A phenylalanine on a helix of an archaeal SCP2 domain-containing protein lies at the centre of the site considered here, surrounded by aliphatic and positively charged side chains. The binder is a nanobody of 115 residues.

Target sequence: MAKYFSEEYFKEVETRLNSDAKWVDSTKNLKTTLVLAATDQSASFSVAVENGKTTIQRVDPNFQAEFAFEGPYEVWTRVARGELDFQAAVLKGSLRFRGSITKILFYRDRFIRIAEVIREVPKEF

Starting nanobody: QLQLVESGGGLVQAGGSMRLSCAASRNIMDSLMGWHRQAPGKQRELVAKIFDDFIEYADSVKGRFTISRDNTKNTVYLQMNSLKVEDTAVYYCAAVPLSLGKDYWGQGTQVTVSS

Predicted structure:
């Protein structure tokens, strides 16, 4: 099992997303990039999807993407364990969101699949 | 806390047109609004959705159906043209208010397209 929020972990997430029929089909006409960042660990990853293909890469904290979710590693672990709802964490400010709220909500059904895959990948904290 | 009431369904001949309406009990300006349908023996599927200036349609209805809304009447519409027998279903209005954090559904209106 890979450590949560590591390059090894996100490589597995990338592999699973690219073989997930729901994700691939729902994103075949989409081009976007979002950042997931564990800010206290200097661990930032871009999730880029273009026409059903997903690429995840470690990026600089200053990387510009259409959307970003940022917060302490501990908050991310609570979300991954089901102890804290992701949407609630964003609304309460425990995870900082940057980007269009209208657009992220509009595509919520697609991005929920990312959260489901993340939950399914075995991980160590 | 949010009520949605669909209307405008009924029987229509193939090739015909029909307009569905969904009246909301509260302001819908900050809500993702959508139409879904469930045909006999099928799972419920998205037909169209609208939020602000973003609109999306299911492939099966593109070019035939148009979603629109009137925020002054708290109403969303589905204009259905060139109807096919395959469009026969119960049509549901759905709302995802930004501030309320959950989805709301109407009770549905039957659309029956006869050949």
């Amino acid at each position: 099992m890979a450590k949560y929020f590591s390059e090894e972990y996100f490589k597995e997430v990338e592999t699973r997303l690219n073989s997930d029929a729901k994700w691939v089909d729902s994103t075949k006409n989409l081009k976007t990039t979002l950042v997931l960042a564990a800010t206290d660990q200097s661990a930032s990853f871009s999730v880029a999807v273009e026409n059903g293909k997903t690429t995840i890469q470690r990026v600089d904290p200053n990387f510009q993407a259409e959307f970003a979710f940022e917060g302490p590693y501990e908050v991310w672990t609570r979300v991954a364990r089901g102890e804290l709802d992701f949407q609630a964490a964003v609304l309460k400010g425990s995870l900082r969101f940057r980007g269009s709220i209208t657009k992220i909500l509009f595509y919520r059904d697609r991005f929920i699949r990312i959260a489901e895959v993340i939950r399914e990948v075995p991980k160590e904290f | 806390q949010l009520q949605l009431v669909e209307s405008g369904g009924g029987l229509v001949q193939a090739g015909g047109s029909m307009r569905l309406s969904c009246a909301a009990s509260r302001n819908i300006m900050d809500s993702l609004m959508g139409w879904h349908r469930q045909a006999p023996g099928k799972q419920r599927e998205l037909v169209a959705k609208i939020f602000d200036d973003f609109i999306e349609y299911a492939d099966s209805v593109k070019g035939r159906f148009t979603i629109s809304r009137d925020n002054t009447k708290n109403t969303v519409y589905l204009q259905m043209n060139s109807l096919k027998v395959e469009d026969t279903a119960v049509y549901y209005c759905a709302a995802v208010p930004l501030s309320l954090g959950k989805d709301y559904w109407g009770q549905g209106t039957q659309v029956t397209v006869s050949s």

Each chain is numbered sequentially, without an antibody numbering scheme. All structures, and all gains, losses and ties, are computational estimates rather than measurements.

At the start, nanobody L32 in CDR1 and K49, F51, F54 and E56 in CDR2 gather around that phenylalanine, target F106. In CDR3, L98 touches target I101, and D103 pairs with target R108.

## Candidate 1: G101W

Nanobody G101, in CDR3, has no lasting contact with the target. With tryptophan here, the candidate far outperforms the starting design in silico. The new side chain lies against target Q87, L91, I104, L105 and R108, probably covering a largely nonpolar patch that glycine leaves bare. The edit is carried forward.

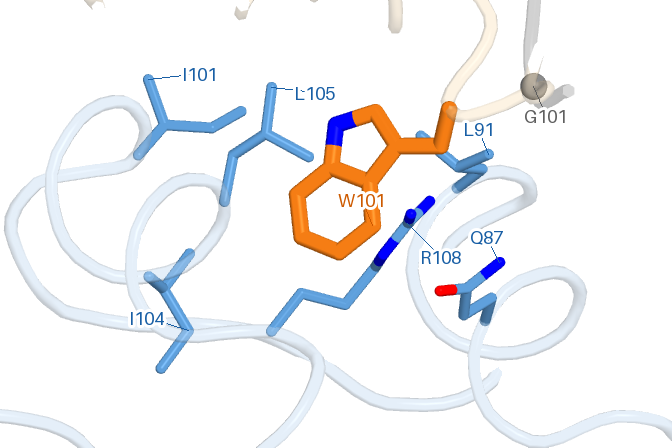
G101W beside target Q87, L91, I101, I104, L105 and R108, with the old residue gray, the new one orange and the target blue. Each close-up shows one of several predicted models, with close polar atoms joined by dashes; the text counts only contacts that most of the models share.

## Candidate 2: L32D

Nanobody L32 rests against target L105 and F106. In silico, aspartate performs about as well as the best design so far. It only grazes those residues, which suggests that close hydrophobic contact from this position matters little. Leucine stays.

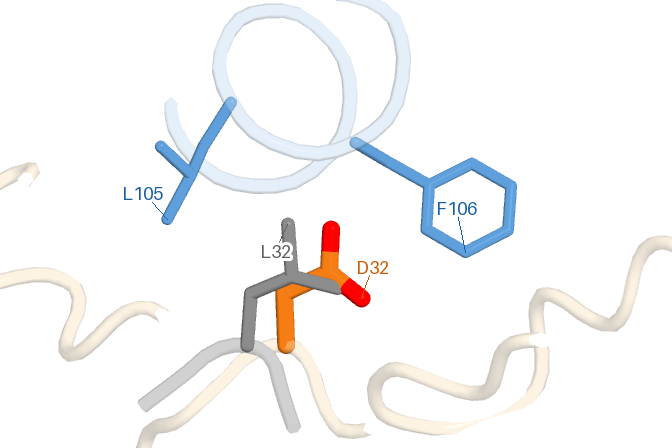
L32D beside target L105 and F106.

## Candidate 3: F54L

The ring of nanobody F54 meets target T102, K103 and F106. The leucine candidate outperforms the best design so far in silico by a wide margin. Leucine keeps K103 and F106 but gives up T102. A smaller side chain may fit more comfortably here, although the contacts alone do not explain the gain. F54L is kept.

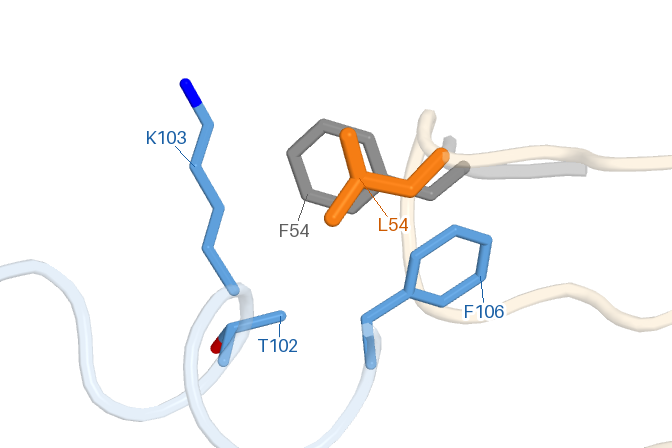
F54L beside target T102, K103 and F106.

## Candidate 4: K49L

Nanobody K49 lies along target F106 and hydrogen-bonds to its backbone, close to the like charge of target R110. Replacing it with leucine gives a candidate that greatly underperforms in silico. The nanobody can no longer be placed reliably on the target. Leucine's side chain cannot donate a hydrogen bond, and that loss plausibly outweighs any relief from repulsion. K49 stays.

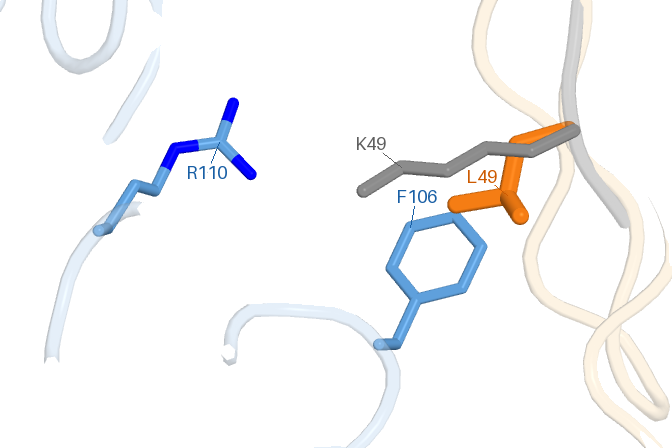
K49L laid onto the earlier design's pose, with target F106 and R110.

## Candidate 5: W101Q

In the best design so far, nanobody W101 touches target Q87, L91, I101, I104, L105 and R108, with backbone hydrogen bonds to Q87 and R108. Glutamine underperforms tryptophan in silico. It retains only the L91 contact, and nanobody L98 loses target L105. A smaller, polar side chain seems unable to cover the patch, so W101 remains.

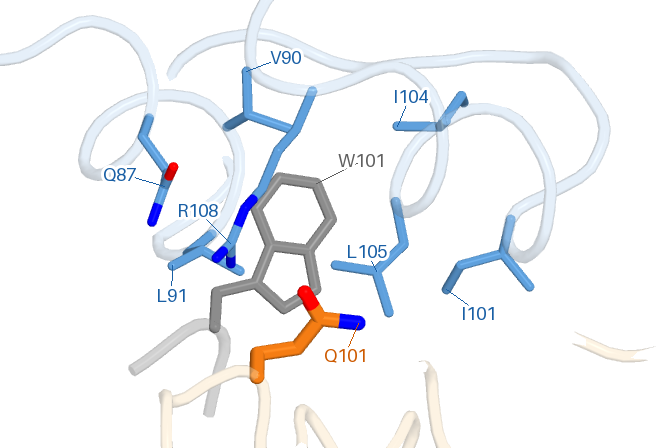
W101Q among target Q87, V90, L91, I101, I104, L105 and R108.

## Candidate 6: E56F

Nanobody E56 touches target F106 and forms a salt bridge with target R110. In silico, the phenylalanine candidate underperforms heavily. It still reaches F106, but the salt bridge is gone, and target R108 now lies against nanobody V96 instead of W101. The missing charge pair is the likeliest cause, and the edit is dropped.

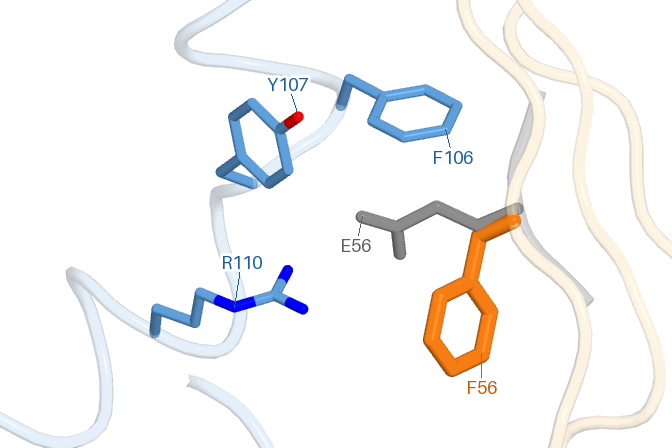
E56F beside target F106, Y107 and R110.

## Candidate 7: D52E/E56D/D103S

Nanobody D52 brushes target T102, E56 contacts target F106 and pairs with R110, and D103 pairs with target R108. The combination far underperforms the best design so far in silico and yields no dependable model of the complex. Shortening one acid and removing another could disturb both salt bridges, but the effects cannot be separated. None of the edits is kept.

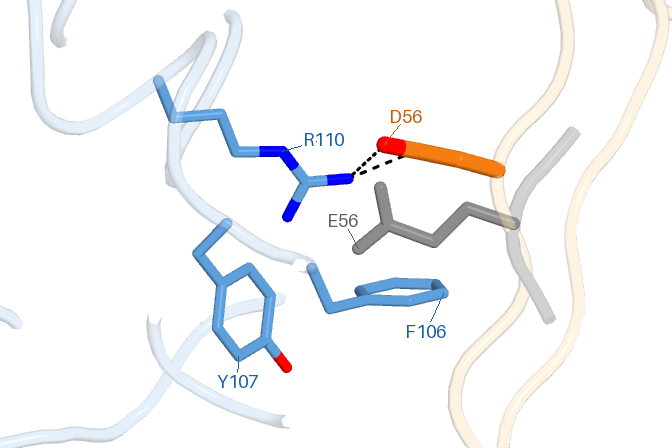
E56D beside target F106, Y107 and R110.

## Candidate 8: L32F/K49M/W101M

Nanobody L32 touches target L105 and F106, K49 bonds to the F106 backbone, and W101 covers the patch around target L91 and I104. This candidate underperforms severely in silico, and its placement is uncertain. Methionine offers neither lysine's amino group nor tryptophan's broad ring. Either loss could matter, as could the added bulk at position 32. The set is discarded.

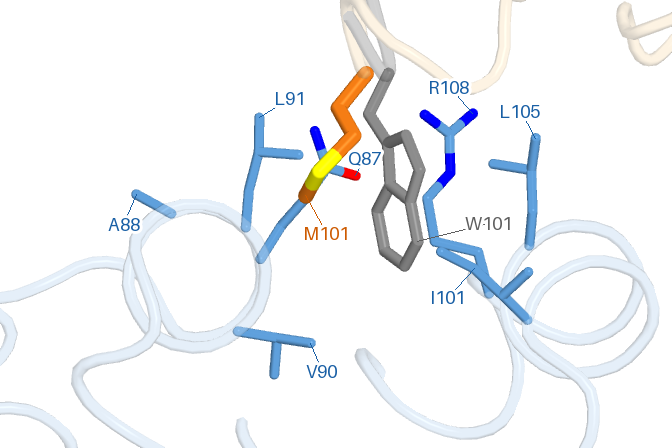
W101M laid onto the earlier design's pose, near target Q87, L91, I101, L105 and R108.

## Candidate 9: D103S

Nanobody D103 forms a salt bridge with target R108. With serine as the only edit, the candidate underperforms in silico. Serine hydrogen-bonds to R108, while nanobody L98 loses target L105. A neutral hydroxyl appears to be an incomplete substitute for a charged partner, and D103 stays.

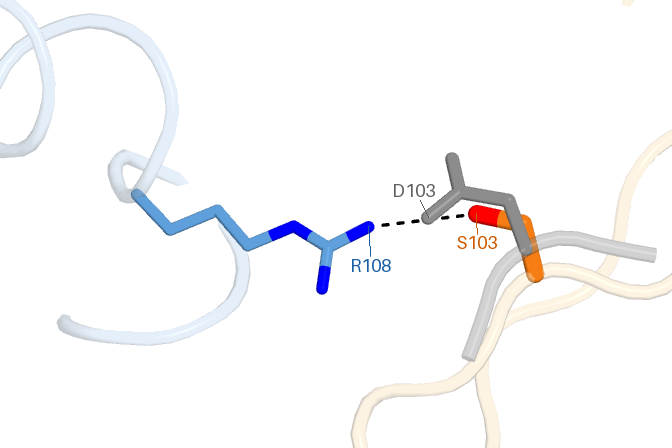
D103S beside target R108.

## Candidate 10: K49I/L100Y/W101I

Nanobody K49 bonds to the backbone of target F106, L100 skims target L91, and W101 spans the patch between L91 and R108. Together the edits underperform by a large margin in silico. No trustworthy arrangement of the chains emerges, so new contacts cannot be assigned. The result agrees with the single edits at positions 49 and 101 and says little about tyrosine at 100. All are set aside.

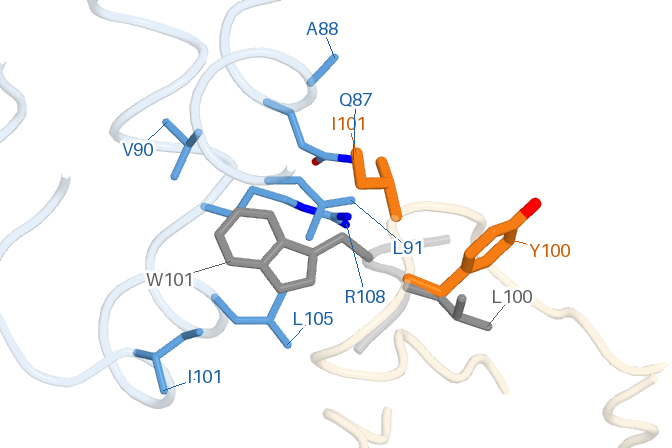
W101I and L100Y laid onto the earlier design's pose, near target Q87, L91, I101, L105 and R108.

## Candidate 11: F51L/L100N/K102I

Nanobody F51 sits against target T102, L105 and F106, while L100 skims target L91 and K102 has no persistent partner. This candidate outperforms the best design so far in silico. L51 keeps the same neighbours, N100 remains marginal, I102 makes no lasting contact, and nanobody V96 gains target R108. An easier fit at position 51 is possible, but no single edit can be credited. All three are carried forward.

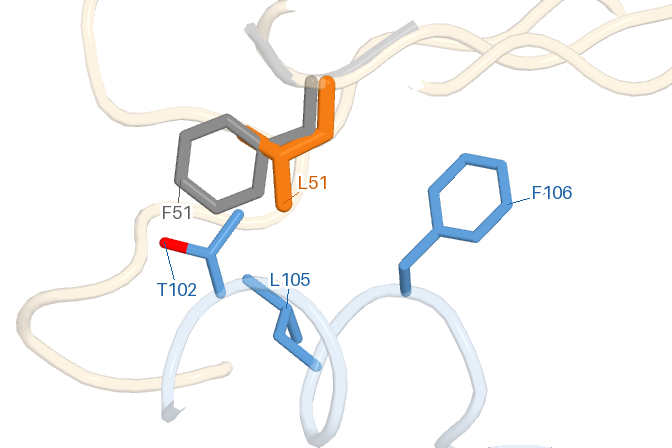
F51L beside target T102, L105 and F106.

## Candidate 12: L51I/L54Q/D103S

Nanobody L51 touches target T102, L105 and F106, L54 touches target K103 and F106, and D103 pairs with target R108. In silico, the edited nanobody underperforms. I51 loses target L105, Q54 loses target K103, and S103 trades the salt bridge for a hydrogen bond. Among other shifts, nanobody V96 leaves R108 and W101 loses its bond to target Q87. D103S is unfavourable alone and may account for much of the decline. The edits are dropped.

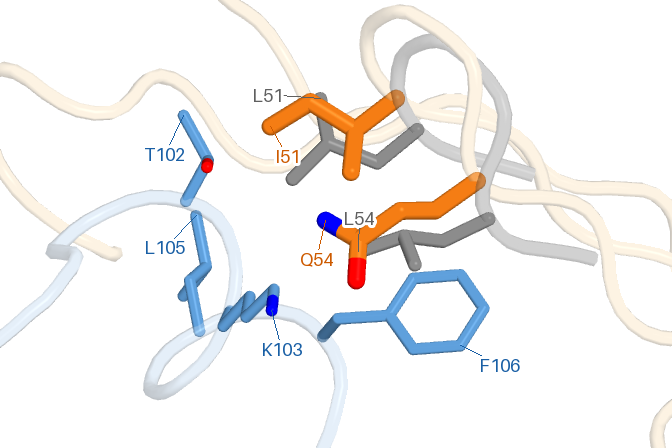
L51I and L54Q beside target T102, K103, L105 and F106.

## Candidate 13: M29I/D53E/S99R

Nanobody M29, D53 and S99, one in each CDR, make no sustained contact with the target. The candidate roughly matches the best design so far in silico. The replacements do not engage the target either, which probably explains the tie. They are not retained.

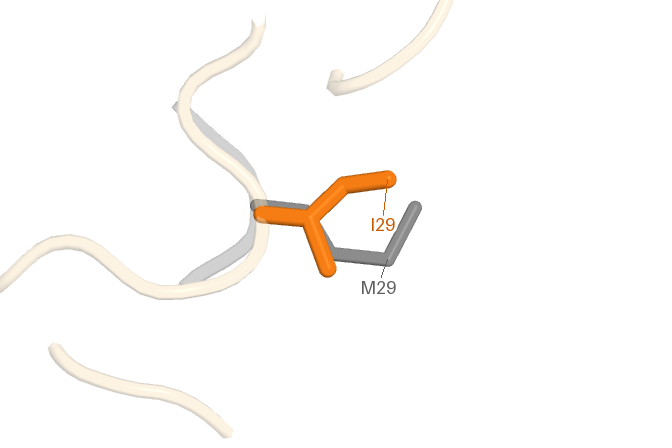
M29I, with no target residue near enough to be drawn.

## Candidate 14: L54D

Nanobody L54 lies against target K103 and F106. Aspartate leaves performance in silico essentially unchanged. It keeps the F106 contact and forms a salt bridge with K103, while nanobody L98 gains target T102. Pairing with the lysine's charge seems to serve about as well as nonpolar contact with it. L54 stays.

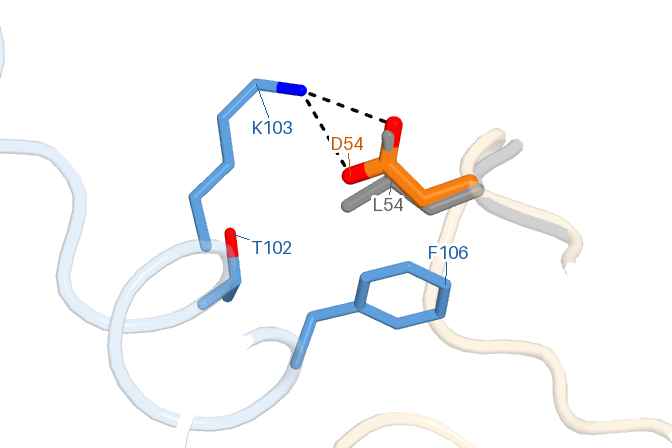
L54D beside target T102, K103 and F106.

## Candidate 15: I55V

Nanobody I55 makes only glancing contact with target F106. The valine candidate comes out about level in silico. Its contact is just as faint, so the missing carbon probably contributes little. I55 remains.

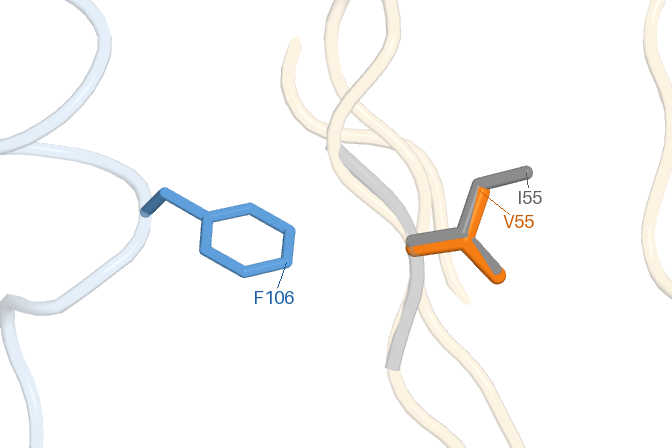
I55V beside target F106.

## Candidate 16: I50F/L54N/V96I

Nanobody I50 grazes target F106, L54 touches target K103 and F106, and V96 meets target L105 and R108. The combination underperforms in silico. F50 remains peripheral, N54 loses K103, and I96 loses R108. Nanobody L51 also parts from F106, although L98 gains target T102. The thinner packing may explain the decline, but it cannot be traced to one edit. None is kept.

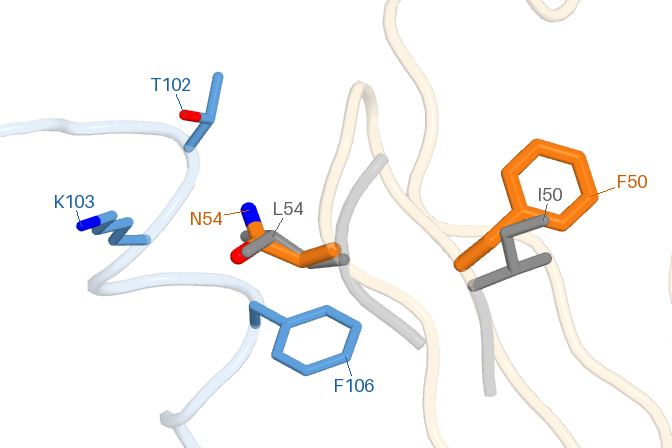
L54N and I50F beside target T102, K103 and F106.

## Candidate 17: L54D/W101F/D103Y

Nanobody L54 touches target K103 and F106, W101 stretches from target Q87 and L91 to R108, and D103 pairs with R108. Against the best design so far, this candidate underperforms in silico. D54 forms a salt bridge with K103. F101 keeps target I101, I104, L105 and R108 but misses Q87 and L91. Y103 lies against target R108 and D109 and hydrogen-bonds to D109, but supplies no salt bridge. Since L54D alone is neutral, the smaller ring at 101 and the lost charge at 103 are the likelier causes. The set is discarded.

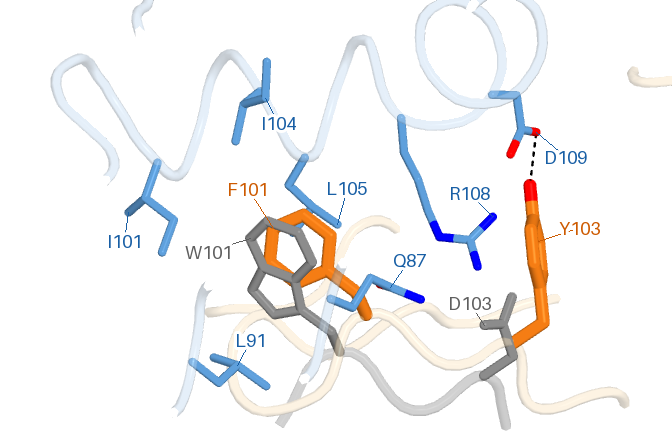
W101F and D103Y among target Q87, L91, I101, I104, L105, R108 and D109.

## The final design and what the target favours

The best design overall is candidate 11, which carries F51L/F54L/L100N/G101W/K102I and far outperforms the starting nanobody in silico.

Final nanobody: QLQLVESGGGLVQAGGSMRLSCAASRNIMDSLMGWHRQAPGKQRELVAKILDDLIEYADSVKGRFTISRDNTKNTVYLQMNSLKVEDTAVYYCAAVPLSNWIDYWGQGTQVTVSS

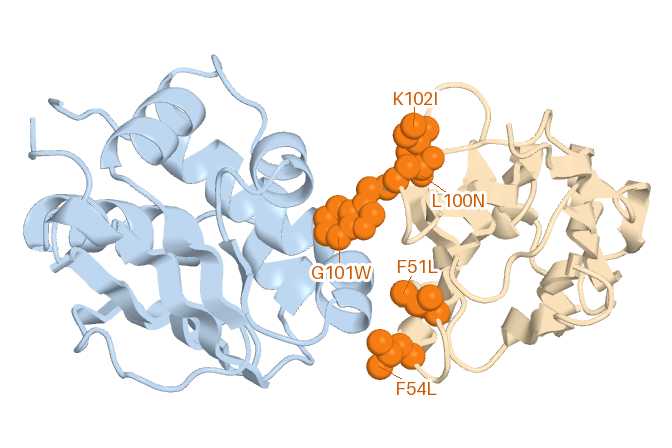
The final complex, with the target pale blue, the nanobody pale orange and the side chains that differ from the start as orange spheres.

The predictions favour a binder that covers the nonpolar surface around target L105 and F106 and supplies acidic partners for the nearby arginines. Nanobody position 101 does best with tryptophan, which is broad enough to reach from target Q87 and L91 to R108. Position 49 favours lysine, with its hydrogen bond to the F106 backbone. Glutamate at 56 pairs with target R110, and aspartate at 103 with target R108.

Around these anchors, the models favour moderate size. Nanobody position 54 does better with leucine than with phenylalanine and accepts aspartate about equally well. Leucine suits 51, though it is tested only alongside other edits, and V96 and L98 complete the nonpolar contact. Positions 29, 32, 53, 55 and 99 each accept a substitution with little effect. For predicted binding, the changes to avoid are shrinking nanobody W101, making K49 hydrophobic, and removing the negative charge from E56 or D103.